A tyrosine on a strand of the target sits at the heart of this site, among other aromatic residues and loops bearing prolines and charged side chains. The target is a Bacteroidota protein of the glyoxalase/bleomycin resistance protein/dioxygenase superfamily, and the binder is a 119-residue nanobody. Every structure and effect on binding described here is computed rather than measured.

Target sequence: MTINHLNLVVPDVSKAATFFETYFNFHCDIVKGDNQIAVLTNKEKFSLVIMGSKTGDINYPAAFHTGFILDSPEAVDALHKKLADGNISVPEVPKKIRNSYGFYFYFDNLFIEVGHYLN

Starting nanobody: QWQLVESGGGLVQAGGSLRLSCTASGFTDTILRMGWYRQTAGNEREWVAFINSAGFKTYADSVKGRFTISRDNAKNTVYLQMNSLKPEDTAVYYCATSLFGPPPAEDYWGQGTPVTVSS

Structure prediction before any mutation:
């Protein structure tokens, strides 16, 4: 078995759901409550749940992140350009980082990795 | 040759205000987030506030509504506006930064600036 479900807490549920639909090939299946929960799925059937904070406590540990490992360095470059063109703050260009080619950035409170594993 | 230089500490009466500054220089990697910890004698360092590269701000519960963090990207400087100060805010305040890099992110610390809030 593999990890196929993730629940993330964010300040703005619909904003985050739109972000993952636009850039990471998710489809938002369900939004529950008044912008409290969104359930997203991708073609691999990974379930991403986006929840609002009930208390406003949305500070993850500094090392916590989610990663998207793409099939090629060219796919990494293309996604970086798409994010930048969409006015997402991506302060670093893709580069070699240990055994991968990629970049890290924040979307609201979420620390996100986009990369491609090198041989 | 990196540096984190804090300034703006001092002695202030309870109910008063103080503005701390931290300027980062000499870092070769992108700064992903900057912020503040504080420490009283005999206690662990306590997180106070951070601002990340997306502009998202987080605060400890003990300072919410009284402290405001902000960033001047052109000067690579972060500010902590501390209002409605209480004697329990007395501490050495440390600037902290997390650089771009593979997780776990490295945290870097300034030397600290003392703040004393008297009755």
């Amino acid at each position: 078995m593999t990890i196929n479900h993730l629940n993330l807490v964010v300040p703005d549920v619909s904003k985050a759901a739109t972000f993952f639909e636009t850039y990471f090939n998710f489809h938002c299946d369900i939004v529950k409550g008044d912008n409290q929960i969104a359930v997203l799925t991708n073609k691999e059937k990974f379930s991403l749940v986006i929840m609002g904070s009930k208390t406003g406590d949305i500070n993850y540990p500094a090392a916590f992140h989610t990663g998207f490992i793409l099939d090629s360095p060219e796919a990494v470059d293309a996604l970086h350009k798409k994010l930048a063109d969409g006015n997402i703050s991506v302060p670093e260009v893709p580069k070699k980082i240990r055994n991968s080619y990629g970049f890290y950035f924040y979307f609201d409170n979420l620390f996100i990795e986009v990369g491609h594993y090198l041989n | 040759q990196w540096q984190l230089v804090e300034s703006g500490g001092g002695l202030v009466q309870a109910g008063g205000s103080l503005r701390l500054s931290c300027t980062a220089s000499g870092f070769t990697d992108t700064i992903l987030r900057m912020g503040w910890y504080r420490q009283t004698a005999g206690n662990e360092r306590e997180w106070v506030a951070f601002i990340n590269s997306a502009g998202f701000k987080t605060y400890a519960d003990s300072v919410k509504g009284r402290f405001t963090i902000s960033r001047d990207n052109a000067k690579n400087t972060v500010y902590l506006q501390m209002n409605s100060l209480k004697p329990e805010d007395t501490a050495v305040y440390y600037c902290a930064t997390s650089l771009f890099g593979p997780p776990p992110a490295e945290d870097y610390w300034g030397q600290g600036t003392p703040v004393t809030v008297s009755s």

Numbering is sequential along each chain, with no antibody scheme. The tyrosine is target Y106, and the binder's CDR2 rests on it through N52 and A54. CDR1 meets target P91, E92 and F111, while CDR3 reaches the stretch from target K95 to Y104. All mutations are in the binder, and each variant is compared with its parent, the best design so far.

The first variant combines R33H in CDR1, F56M in CDR2 and A105G in CDR3. R33 lies against target A62, F56 against target P11, I58, D108 and N109, and A105 grazes target A63. The set is predicted to be neutral, and the parent stays. H33 hydrogen bonds to target Y106 and L32 gains packing, but M56 misses target I58 and T30 loses contacts with target E92, so gains and losses may cancel.

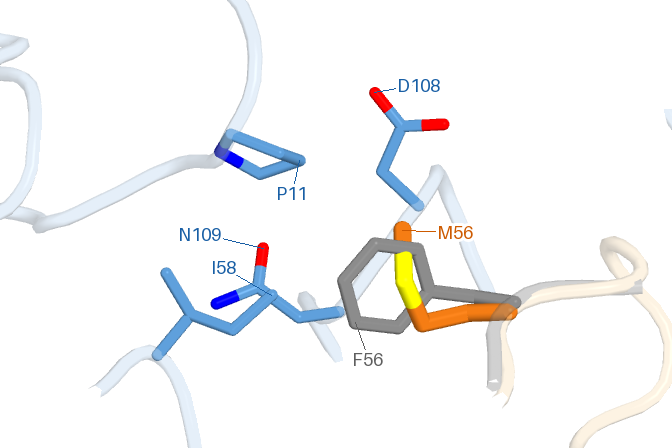
F56M beside target P11, I58, D108 and N109, with the old side chain gray, the new one orange and target residues blue. Only one of the repeated predictions is pictured each time, with dashes for its possible hydrogen bonds; a bond that most other predictions lack is treated as absent in the text.

Next come R33Y, N52M and G101V. R33 touches target A62, N52 rests on target Y106 and hydrogen bonds to the target D108 backbone, and G101 has no steady partner. These mutations are predicted to impair binding. No reliable pose emerges, though methionine plausibly cannot replace the asparagine's hydrogen bond.

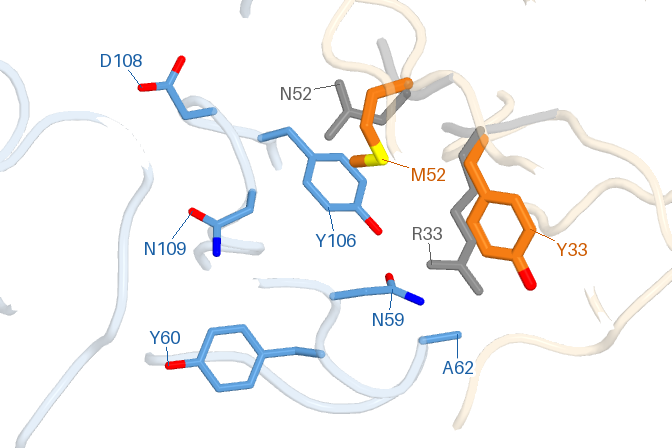
R33Y and N52M overlaid on the parent's pose, near target A62, Y106 and D108.

T30N, F100L and G101D alter a threonine touching target P91 and E92, a phenylalanine spread over target E92, K95, I97, F103 and Y104, and the unengaged glycine. The combination is predicted to be beneficial and becomes the parent. N30 hydrogen bonds to the target P91 backbone, L100 lies against target E92 and F111, and D101 forms a salt bridge with target R98. The charge pair is an attractive explanation, but it is not tested alone.

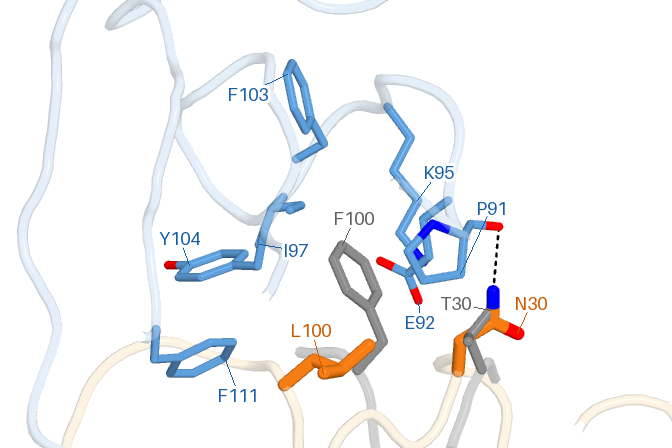
F100L and T30N with target P91, E92, Y104 and F111.

N30S, F50M and F56P then replace the asparagine bonded to target P91 and E92, a CDR2 ring on target N59, and the ring beside target P11. They are predicted to weaken binding greatly, and the complex cannot be modelled with confidence. Two aromatic surfaces go at once, and proline may also distort CDR2.

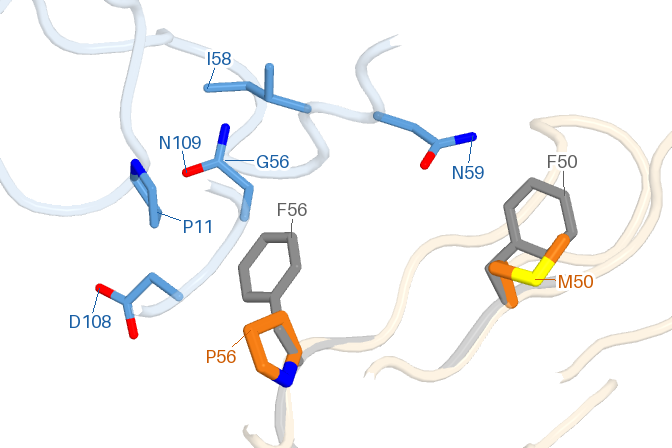
F56P and F50M overlaid on the parent's pose, near target P11, I58 and N59.

Another variant joins S53I, F56L and P102D. The S53 backbone hydrogen bonds to target S89, F56 occupies its usual patch, and P102 leans on target Y104. The result is predicted to be strongly deleterious. With no trustworthy pose, the contacts cannot say which mutation is responsible.

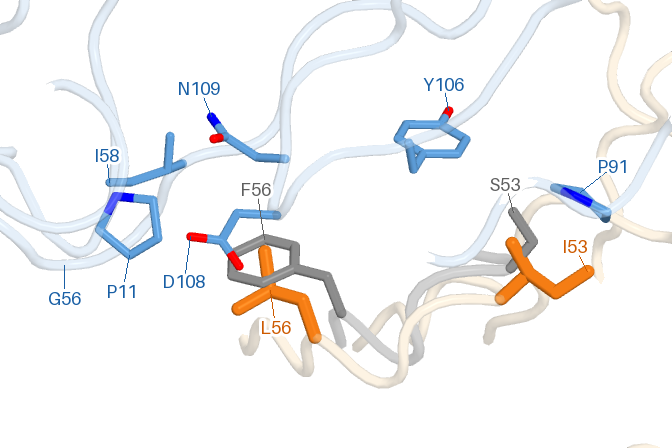
F56L and S53I with target P11, I58, P91 and Y106.

S98G removes a CDR3 side chain that only brushes target A62. It is predicted to impair binding. G98 makes no steady contact, and binder R33 loses both its packing on target A62 and its hydrogen bond to the target Y60 backbone. The serine may therefore act indirectly, holding the arginine in place.

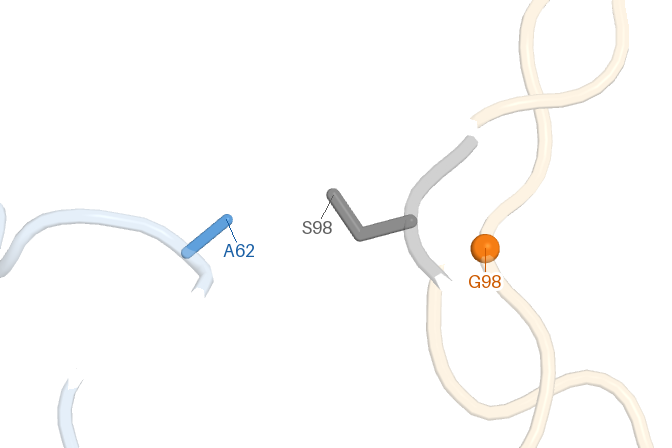
S98G beside target A62.

In N30V, valine replaces the amide that bonds to the target P91 backbone. This is predicted to be deleterious. V30 lies against target P91 and E92 without hydrogen bonding, and binder R33 again loses its bond to target Y60. This edge of the site seems to prefer a polar partner.

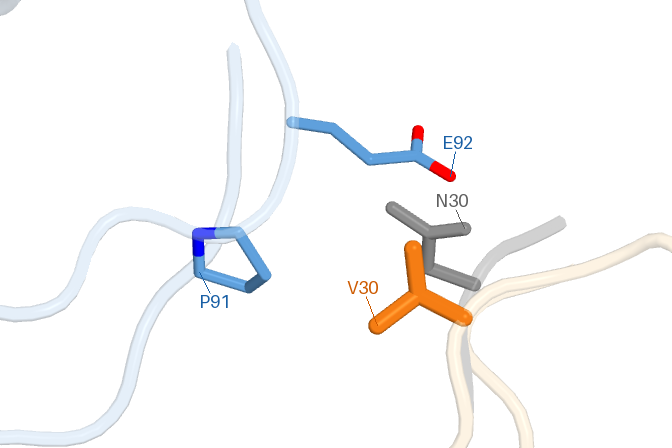
N30V beside target P91 and E92.

F56M now appears alone, changing the ring that touches target P11, I58, D108 and N109. Binding is predicted to weaken, and the pose is uncertain. A flexible methionine probably fills this patch less well than a flat ring; in the first variant, the accompanying mutations or the different parent may have masked that cost.

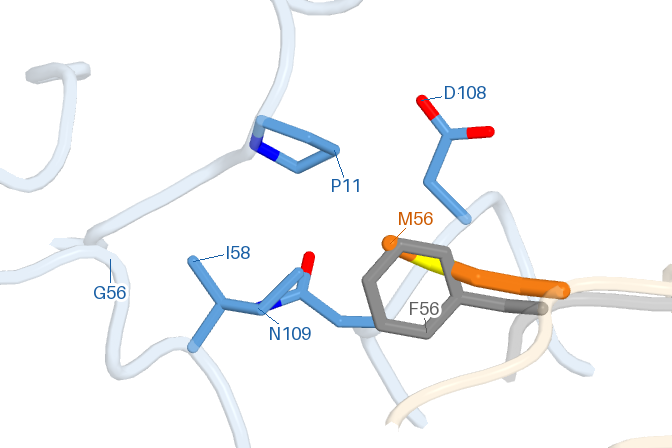
F56M among target P11, I58, D108 and N109.

P102Y, P103R and A105I all fall in CDR3, where P102 touches target Y104, P103 skims target H65 and A105 meets target A63. Together they are predicted to impair binding. Yet Y102 and R103 make backbone hydrogen bonds to target R98, R103 bonds to target Y104 and pairs with target E113, and I105 reaches target A62 and F111. These contacts explain the result poorly, although binder L32 leaves target Y106 and removing prolines may loosen the loop.

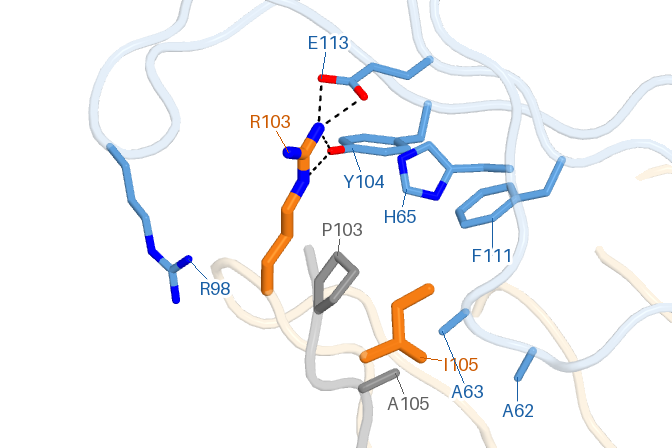
P103R and A105I near target A62, R98, Y104, F111 and E113, with the parent overlaid on the new pose.

R33L, S53F and P103M change the arginine on target Y60, A62 and Y106, the serine bonded to target S89, and the proline near target H65. A large loss of binding is predicted. The placement is unreliable, but leucine cannot supply a side-chain hydrogen bond, and phenylalanine may crowd the space around position 53.

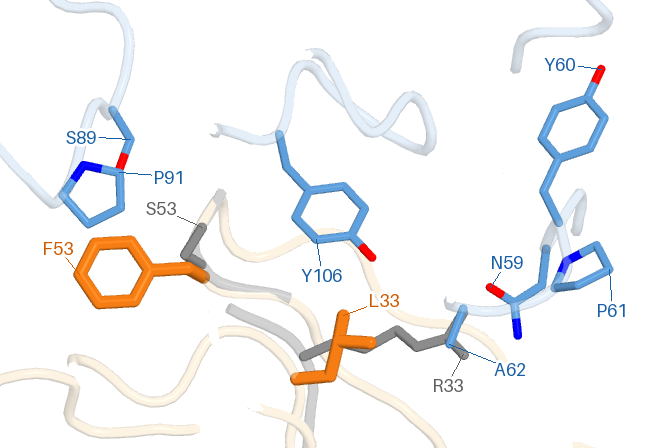
R33L and S53F with target Y60, A62, S89 and Y106.

F56V puts a short, branched side chain where the ring spans target P11, I58, D108 and N109. This single mutation is predicted to be strongly deleterious, leaving no dependable pose. Valine presumably lacks the reach to bridge these target loops, which fits the smaller penalty for the longer methionine.

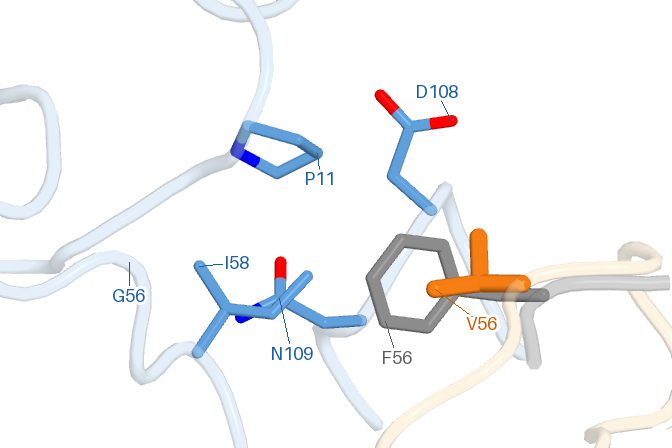
F56V among target P11, I58, D108 and N109.

In CDR1, L32F enlarges a leucine lying on target Y106 and F111. It is predicted to strengthen binding and is carried forward. F32 keeps both partners and adds target P91 and Y104, so the broader ring appears to cover the aromatic face of the strands more completely.

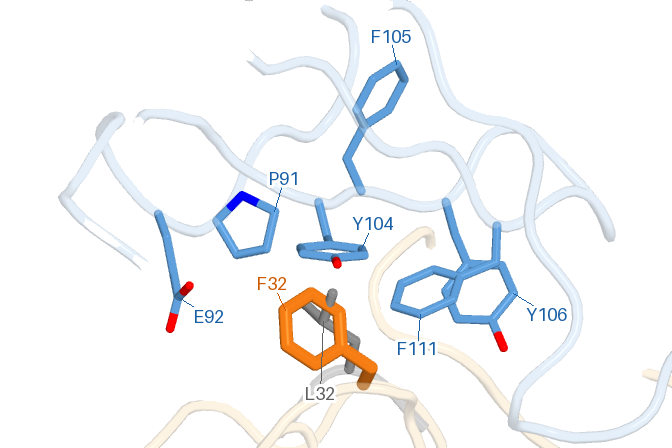
L32F with target P91, Y104, Y106 and F111.

On this parent come R33W, T58Q and L100I. R33 contacts target Y60 and A62, T58 in CDR2 hydrogen bonds to target N59, and L100 now touches target Y104. The variant is predicted to impair binding severely. It has no convincing pose; tryptophan's bulk and disrupted hydrogen bonds are both possible causes.

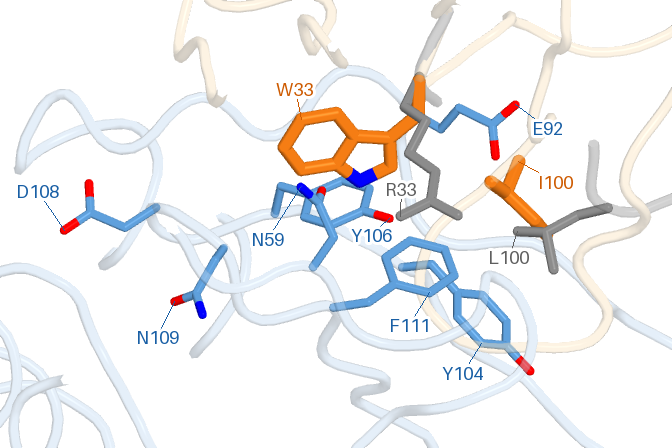
R33W and L100I overlaid on the parent's pose, near target N59, Y104 and Y106.

F32W, F56K and A105I alter the ring on the target's aromatic face, the ring by target P11, D108 and N109, and an alanine on target A62. Predicted binding falls sharply, and the geometry is uncertain. Losing F56 could be enough, given the single mutations there, so this says little about tryptophan at 32.

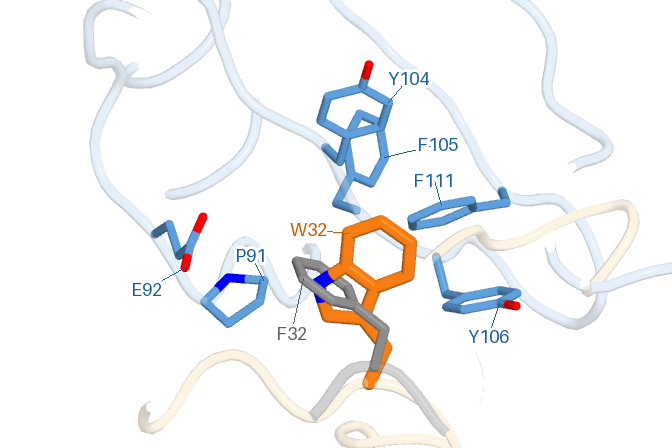
F32W overlaid on the parent's pose, near target P91, Y104, Y106 and F111.

With A54Y, S98M and D107M, larger side chains replace an alanine against target Y106 and two CDR3 residues in glancing contact with target A62. They are predicted to be highly deleterious. No firm pose is available, though a tyrosine may simply not fit where the alanine's methyl group sits.

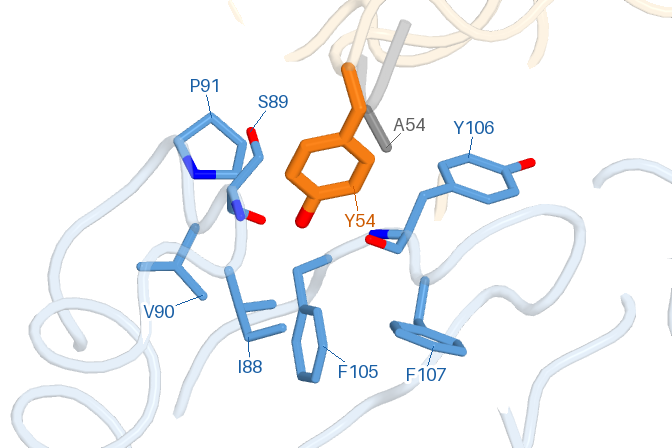
A54Y overlaid on the parent's pose, near target S89, P91 and Y106.

The next variant carries D29G, N30T and L100S. D29 in CDR1 forms a salt bridge with target K95 but also sits near the like charge of target E92; N30 bonds to that glutamate, and L100 rests on target Y104. The set is predicted to improve binding greatly and becomes the parent. G29 has no steady contact, T30 hydrogen bonds to target E92 while touching target P91, and S100 only grazes the glutamate. Relief of charge repulsion may contribute, as may threonine's added packing, but their shares cannot be separated.

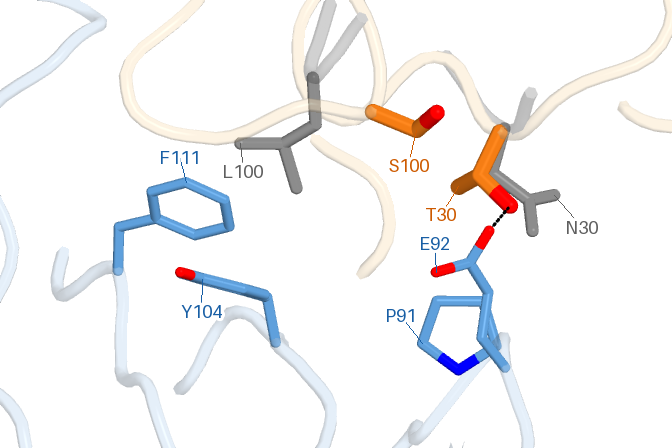
N30T and L100S with target P91, E92 and Y104.

F32V, S100D and P103N change the ring covering target P91, E92, Y104, Y106 and F111, plus residues that lightly touch target E92 and R98. This is predicted to weaken binding markedly. V32 retains only target Y106 and F111, D100 pairs with target K95 but approaches target E92, and N103 rests on target R98. Lost aromatic coverage and renewed repulsion are both likely costs.

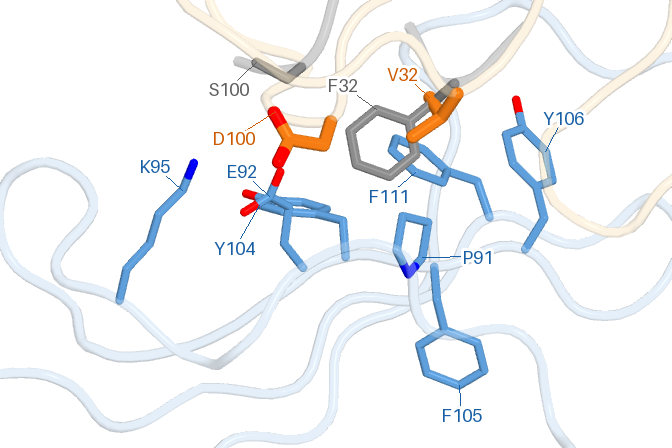
F32V and S100D with target E92, K95, Y106 and F111.

N52S, F56L and P104A shrink the asparagine on target Y106 and D108, the ring by target P11, and a CDR3 proline on target A63. The prediction is strongly deleterious, with no secure pose. The smaller CDR2 side chains may fall short of the target's D108 loop.

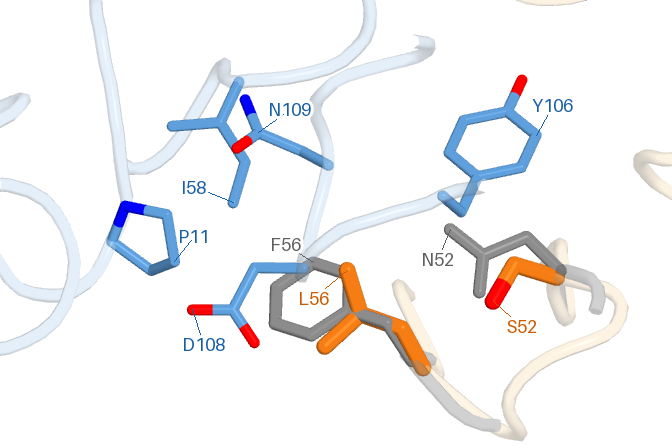
F56L and N52S overlaid on the parent's pose, near target P11, Y106 and D108.

T30V, N52G and S98G remove the hydroxyl at target E92, the amide bonded to the target D108 backbone, and the serine near target A62. They are predicted to impair binding greatly. The new contacts are uncertain, but valine at 30 and glycine at 98 are each unfavorable alone in an earlier parent, and losing N52 probably adds to that.

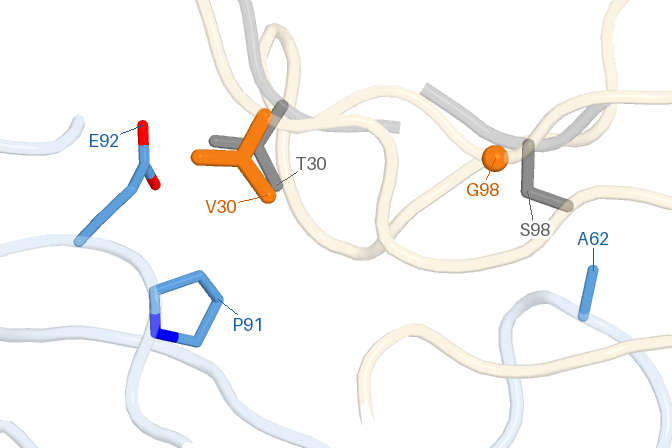
T30V and S98G with target A62, P91 and E92.

The best design overall is thus the variant made with D29G, N30T and L100S. It differs from the start by D29G, L32F, F100S and G101D, with position 30 back at threonine. Its interface is modelled with confidence, and it is predicted to bind far better than the starting nanobody.

Final nanobody: QWQLVESGGGLVQAGGSLRLSCTASGFTGTIFRMGWYRQTAGNEREWVAFINSAGFKTYADSVKGRFTISRDNAKNTVYLQMNSLKPEDTAVYYCATSLSDPPPAEDYWGQGTPVTVSS

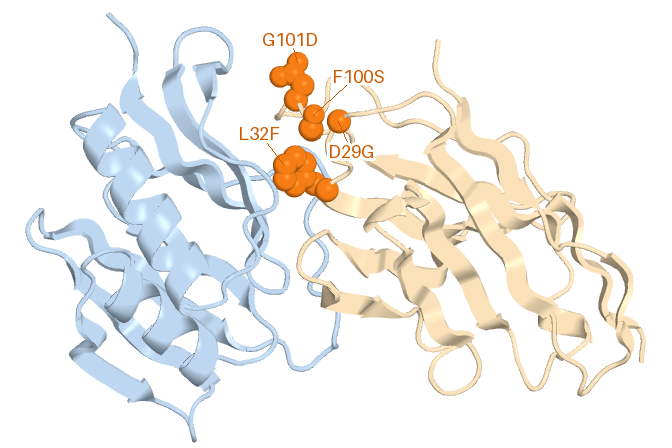
The final complex, with the target pale blue, the binder pale orange and side chains that differ from the start as orange spheres.

Against this target, the predictions favor two phenylalanine anchors in the binder: F32 across target P91, Y104, Y106 and F111, and F56 among target P11, I58, D108 and N109. Single mutations support both, as they do a hydrogen-bonding residue at 30 beside target P91 and E92, and serine over glycine at 98. With evidence only from combined mutations, they also favor keeping R33 and N52 for their bonds to the target backbone at Y60 and D108, T58 against target N59, and small residues at 53 and 54. Position 100 appears not to need a large hydrophobic side chain, and D101 is retained although its salt bridge is not among the final contacts.

The predictions argue against aliphatic replacements for either anchor and, more tentatively, against bulk at 53 or 54, replacing the CDR3 prolines, and placing an acidic side chain near target E92, even when it can pair with target K95.